Researcher: The target is an HTH arsR-type domain-containing protein from Candidatus Coatesbacteria: MPTDPNPSEVFRILGARRRLAIIRILRHHGPSGANKIAQILGITPAAASQHLKALRQAGLVISERHGYHIPYSLNEETLSECCCEITQACGMHHRLPEPPVGNLEALLEYKARLEEKLEFVKERIAELRSEV

The starting minibinder is: SDAERVRANRRLALEMIDGLAPFLEEEAPESGRALLALYREQAEEMRPENAEAVVARIMSNFFRIIDYYVEYGVGSEEFVREIAEESRR

This is the structural model for those sequences.
């Protein structure tokens, strides 16, 4: 596919922590609009949109307007192809690493991240219930 | 030629390293800087017989680090340290 980003471009784009945090959001919360992403990251919607534009231009996310909403989702095809072209990483992409169980500080940080993830899930549940 | 091939692979390796460096320096400042230094050394020392293998190792391990961060969001310092230790062997 002539649209595949080269590896150096991918790592340049993902070297910005905010853009990787957006990838985390899309992986764990599913398709999300710029306003929700901005809220989660504590940045302006304009800043989130600029990051999303960079990710979309690199082929790492896709978007499609649905009325008022422009949800972004991961481009799984591009991510899979980047993993496969030069390396043996494709098999490992489907296997999650083990959590950091041998380090107290890391476990406390992990606990805090799980609590944050729980709050996102609670908010999504509330949203789905209000849409009834 | 071998020289052109090595130069192309070295350039790609260094570009990947420089691209992910800001994330590594922020998220895993101790082990990330160590890994970056190691991979810059390996990129500079690559030879025709191992040039593609060096690029593949760097790319694969950078994706492993990204996957770890995307899944867990924590523990990057220890995970990156393990990767650096693996890469010295």
């Amino acid at each position: 596919m002539p649209t595949d980003p080269n590896p150096s471009e991918v790592f340049r784009i993902l070297g910005a922590r905010r853009r990787l945090a957006i990838i985390r959001i899309l992986r764990h919360h599913g398709p999300s609009g710029a306003n929700k992403i901005a809220q989660i990251l504590g940045i302006t919607p304009a800043a989130a949109s600029q990051h999303l534009k960079a990710l979309r231009q690199a082929g790492l996310v896709i978007s499609e307007r649905h009325g008022y909403h422009i949800p972004y989702s991961l481009n799984e095809e591009t991510l899979s192809e980047c993993c496969c072209e030069i390396t043996q990483a494709c098999g490992m992409h489907h296997r999650l690493p083990e959590p950091p169980v041998g380090n107290l500080e890391a476990l406390l940080e992990y606990k805090a991240r799980l609590e944050e993830k729980l709050e996102f899930v609670k908010e999504r549940i509330a949203e789905l219930r209000s849409e009834v | 030629s071998d020289a052109e091939r090595v130069r192309a692979n070295r350039r790609l390796a260094l570009e990947m390293i420089d691209g992910l460096a800001p994330f590594l320096e922020e998220e895993a400042p101790e082990s990330g800087r160590a890994l970056l230094a190691l991979y810059r050394e390996q990129a500079e020392e690559m030879r025709p017989e191992n040039a593609e293998a060096v690029v593949a190792r760097i790319m694969s391990n950078f994706f492993r680090i990204i996957d770890y961060y995307v899944e867990y969001g924590v523990g990057s310092e220890e995970f990156v340290r393990e990767i650096a230790e693996e890469s010295r062997r």

Modeller: All structures and binding outcomes here are computed, not measured.

Researcher: Take E to N at position 26, in the binder's first helix, where glutamate rests against target R17. Is this design going to bind worse?

Modeller: Yes, it is predicted to. Asparagine makes no steady target contact, probably because it is shorter and lacks the charge that attracts arginine.

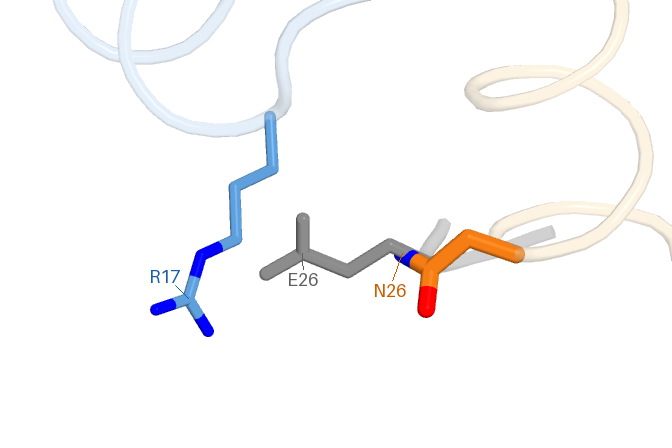
E to N at position 26 beside target R17, with the old side chain gray, the new one orange and target residues blue. Here and below, any dashes link polar atoms that lie close in one sampled model; the description keeps to bonds found in a majority of the models.

Researcher: Binder E78, in helix 4, grazes target P100 and N103. How should E to D at position 78 rank against the incumbent?

Modeller: Level with it in the predictions, so the starting design stays. Aspartate only brushes N103, suggesting that side-chain length matters little at this fringe.

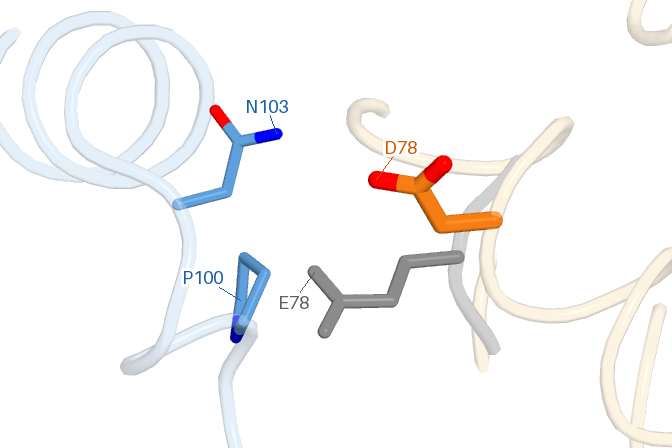
E to D at position 78, with target P100 and N103.

Researcher: Binder V70, in helix 3, sits against target I23, R24 and R27, with a backbone hydrogen bond to H28. How does V to E at position 70 affect recognition?

Modeller: Predicted recognition suffers greatly, and no reliable pose emerges. Despite the nearby arginines, burying a charge beside I23 may be costly.

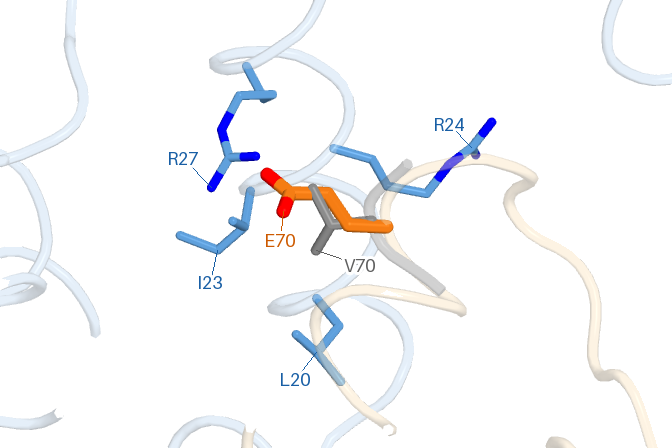
V to E at position 70, overlaid on the earlier pose with target L20, I23, R24 and R27.

Researcher: Binder G19, in helix 1, lightly touches target F11, R12 and G15. Where does G to T at position 19 land relative to the incumbent?

Modeller: Far below it in predicted binding, with no trustworthy placement. The helix probably passes too close to the target to accommodate branched threonine.

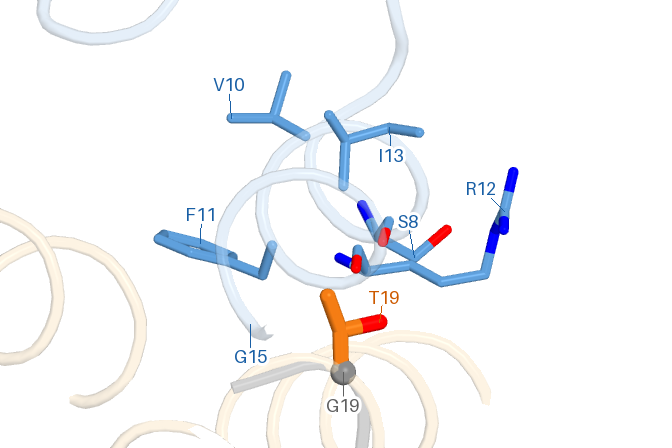
G to T at position 19, overlaid on the earlier pose with target S8, F11, R12 and G15.

Researcher: Binder Y72, in helix 3, hydrogen-bonds to the target's P97 backbone and leans on P99 and Y110. Would Y to Q at position 72 be an upgrade?

Modeller: No, a predicted downgrade. Glutamine merely grazes target R24, the pose shifts, and binder M16, Y68 and Y69 lose contacts. The tyrosine plausibly steadies the binder against this proline-rich loop.

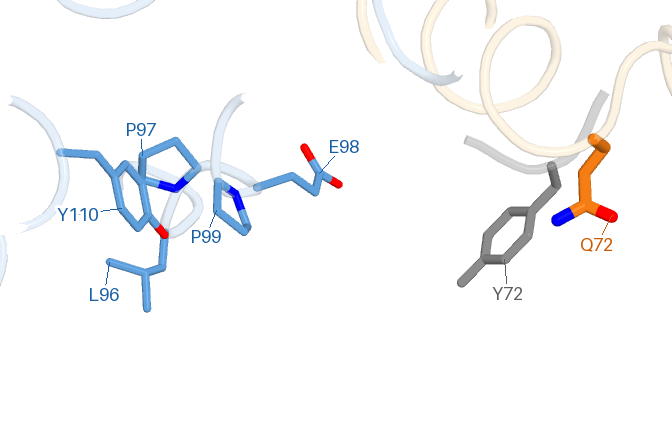
Y to Q at position 72, with target P97, P99 and Y110.

Researcher: Binder L20, in helix 1, contacts target F11. Is the design with L to F at position 20 going to bind worse?

Modeller: No, it is predicted to bind better and becomes the incumbent. Phenylalanine keeps F11 and reaches target L14. Fuller coverage of this hydrophobic patch apparently outweighs packing lost elsewhere, at target S8 and R24.

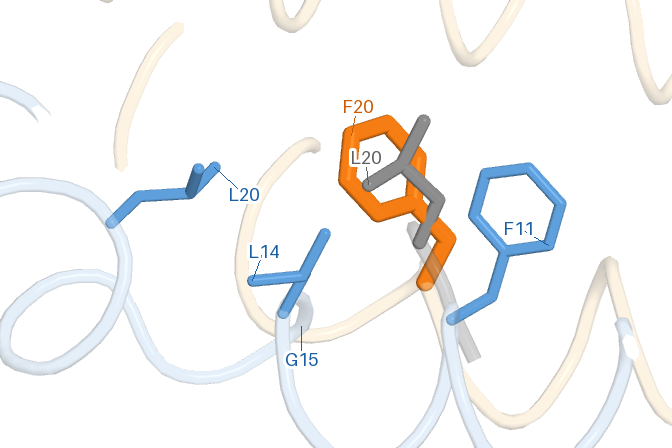
L to F at position 20, with target F11 and L14.

Researcher: Binder V74, in a loop, lies against target E109. How should V to F at position 74 rank?

Modeller: Level with the incumbent in the predictions, so valine stays. The ring adds target P99, A106 and Y110, and binder E71 gains a salt bridge to target K117. These contacts don't explain the unchanged standing.

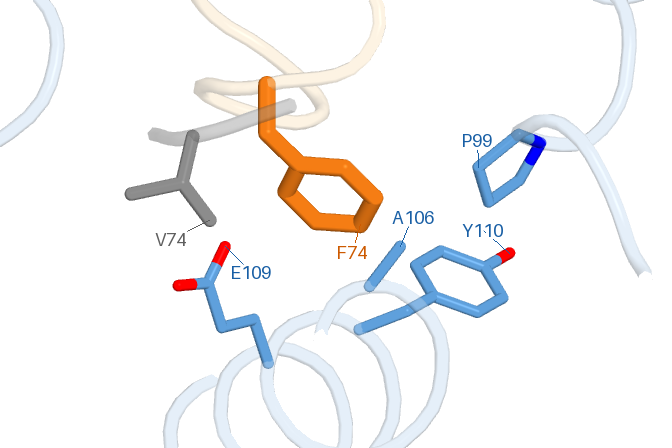
V to F at position 74, with target P99, A106, E109 and Y110.

Researcher: Binder M59, in helix 3, touches target P7 and F11. What does M to F at position 59 do to recognition?

Modeller: Modelled recognition suffers. Phenylalanine adds target C82, C83 and I86, but binder F63 loses C82. The rigid ring may crowd its neighbour where flexible methionine fits.

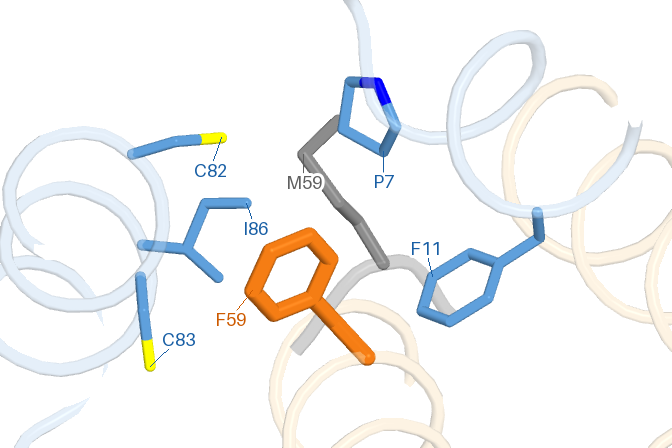
M to F at position 59, with target P7, F11, C82, C83 and I86.

Researcher: Binder R64, in helix 3, rests on target M92. Where does R to K at position 64 land?

Modeller: On par in predicted binding, so arginine remains. Lysine keeps the charge but has no lasting target contact, suggesting that touching M92 contributes little.

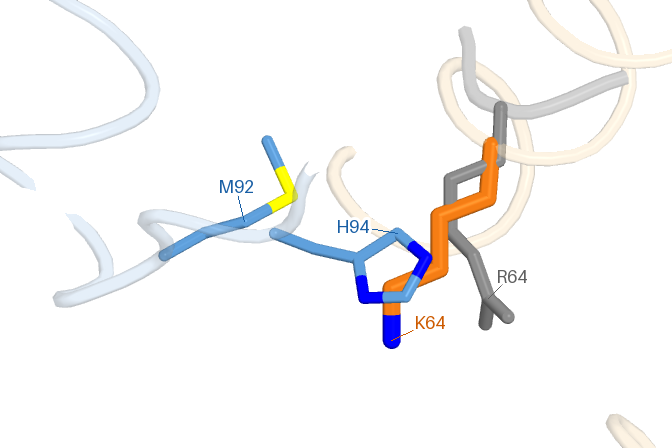
R to K at position 64, with target M92 and H94.

Researcher: Binder G73, in a loop, skims target R24. Would G to S at position 73 be an upgrade?

Modeller: No, the prediction is more of a wash, and glycine stays. Serine makes backbone and side-chain hydrogen bonds with target E109, which may simply replace bonds to water.

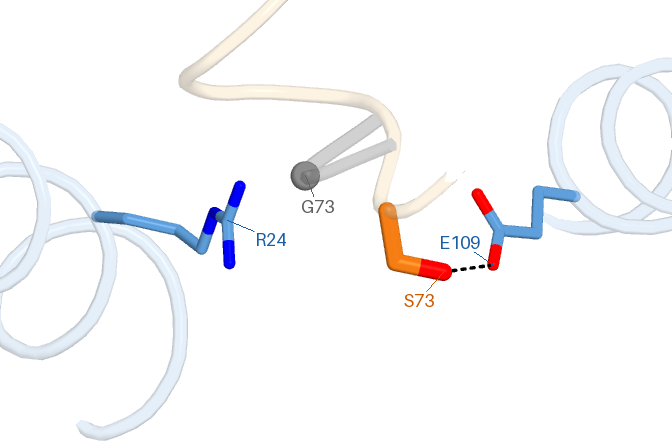
G to S at position 73, with target R24 and E109.

Researcher: Binder I66, in helix 3, nestles against target F11, L14 and L20. Is I to F at position 66 going to make binding worse?

Modeller: Yes, worse binding is expected. The ring keeps L14 and L20 but trades F11 for target I23, so its shape probably suits this patch less well.

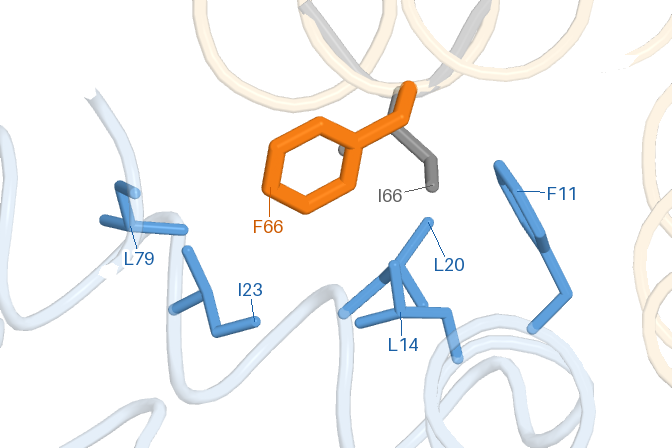
I to F at position 66, with target F11, L14, L20 and I23.

Researcher: Return to binder G19, with its faint contacts to target F11, R12 and G15. How should G to Y at position 19 rank?

Modeller: Far below the incumbent in the predictions, without a dependable pose. As with threonine, lack of room is the likely cause.

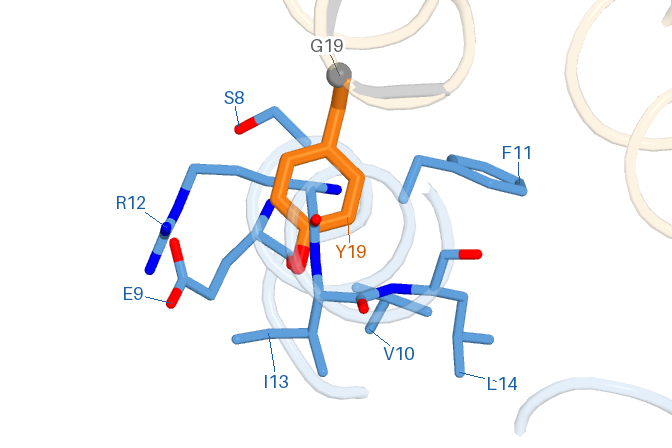
G to Y at position 19, overlaid on the earlier pose with target S8, F11 and R12.

Researcher: Binder F63, in helix 3, meets target V10, F11, C82 and I86. How does F to W at position 63 affect recognition?

Modeller: Predicted recognition improves, and W63 joins F20 in the incumbent. Tryptophan contacts target V10, F11, L14 and I86. Its larger ring probably fills the hydrophobic space between these target helices better.

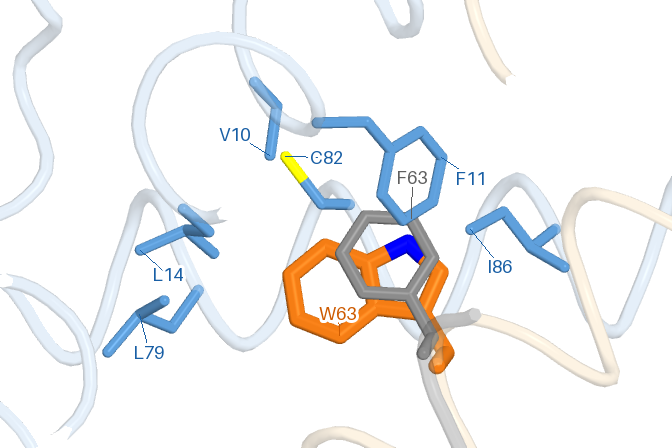
F to W at position 63, with target V10, F11, L14, C82 and I86.

Researcher: Binder E27, in helix 1, forms a salt bridge with target R17. Where does E to K at position 27 land?

Modeller: Below the incumbent in computed binding. Lysine finds no steady partner, and binder F23 and E26 also lose their packing against R17. The reversed charge likely repels that arginine.

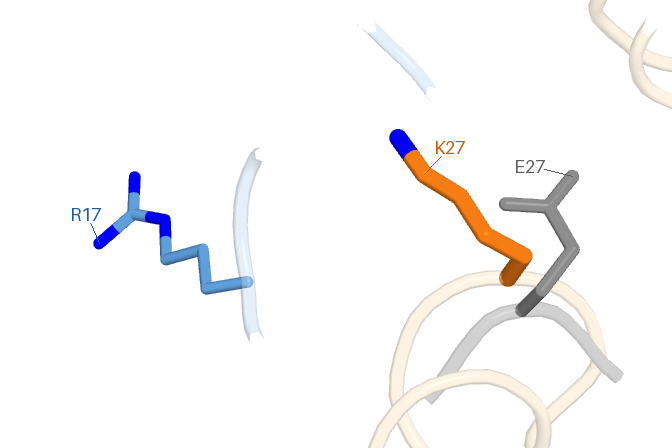
E to K at position 27, with target R17.

Researcher: Suppose the substitution is G to N at position 19, where the binder's glycine skims target F11, R12 and G15. Would that be an upgrade?

Modeller: No, a predicted downgrade. Asparagine hydrogen-bonds to target S8 and lies against F11 and R12, but binder E15 loses its bond to S8 and binder M16 loses target P7. The new bonds may only partly repay the crowding.

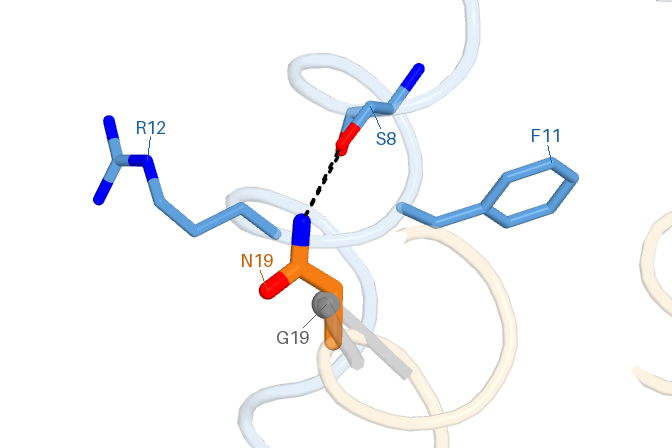
G to N at position 19, with target S8, F11 and R12.

Researcher: Binder Y68, in helix 3, leans on target P97 and P100. Is Y to Q at position 68 going to weaken binding?

Modeller: No, predicted binding is about equal, and tyrosine stays. Glutamine only brushes P100, while binder E71 picks up P97, perhaps compensating for the missing ring.

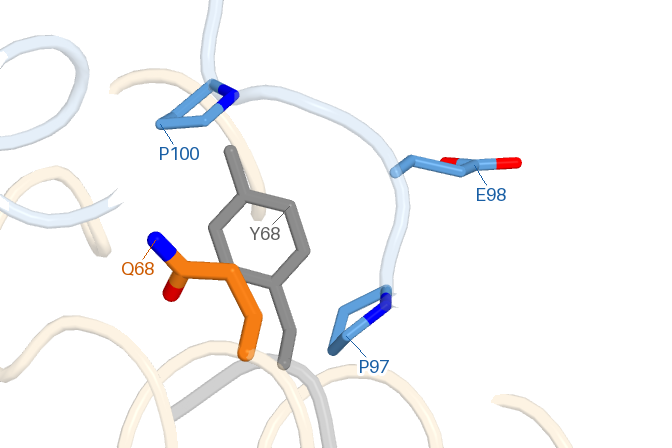
Y to Q at position 68, with target P97, E98 and P100.

Researcher: Binder D67, in helix 3, touches and hydrogen-bonds to target H94. How should D to F at position 67 rank?

Modeller: Above the incumbent in the predictions, so it is carried forward. Phenylalanine leaves H94 for target C83 and I86, while binder M59 loses I86. Covering that nonpolar surface seems worth more than the hydrogen bond.

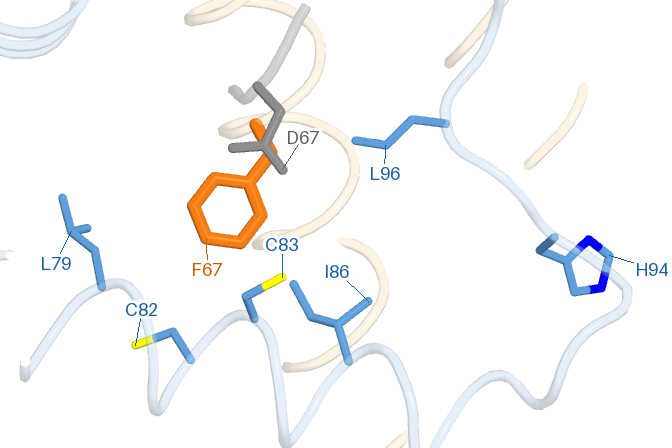
D to F at position 67, with target C83, I86 and H94.

Researcher: Binder F23, in helix 1, covers target G15, R17 and L20, and its backbone hydrogen-bonds to that of G15. What does F to Q at position 23 do to recognition?

Modeller: Predicted recognition suffers. Glutamine keeps the backbone bond and the G15 and L20 contacts but loses R17, and binder E27 loses its salt bridge. Binder F20 and I66 also lose target L14. The ring may position R17 and support nearby packing.

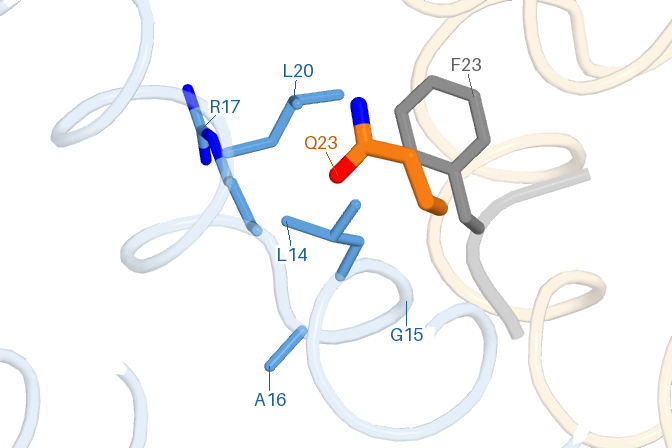
F to Q at position 23, with target G15, R17 and L20.

Researcher: Which design is best overall?

Modeller: The one combining L to F at position 20, F to W at position 63 and D to F at position 67. It is predicted to bind far better than the start, with a confidently modelled interface.

Its sequence is: SDAERVRANRRLALEMIDGFAPFLEEEAPESGRALLALYREQAEEMRPENAEAVVARIMSNFWRIIFYYVEYGVGSEEFVREIAEESRR

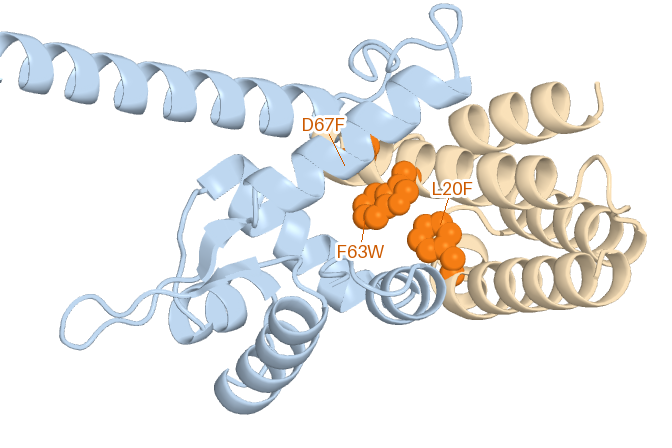
The whole final complex, with the target pale blue, the binder pale orange and side chains that differ from the start as orange spheres.

Researcher: What does this target want from a binder?

Modeller: The predictions favor hydrophobic coverage of target F11, L14, C83 and I86 by binder helices 1 and 3. That means large aromatics at binder positions 20, 63 and 67, but methionine at 59 and isoleucine at 66, where phenylalanine fares worse. Around target R17, they favor phenylalanine at binder position 23 and glutamates at 26 and 27. They also favor keeping binder V70 against target I23 and binder Y72 against the target's proline-rich loop.

The substitutions at binder positions 64, 68, 73, 74 and 78 make little predicted difference, even when they add contacts. The predictions argue against a positive charge at 27, and most strongly against glutamate at 70 or a branched or bulky residue at 19, where glycine beats every alternative tried.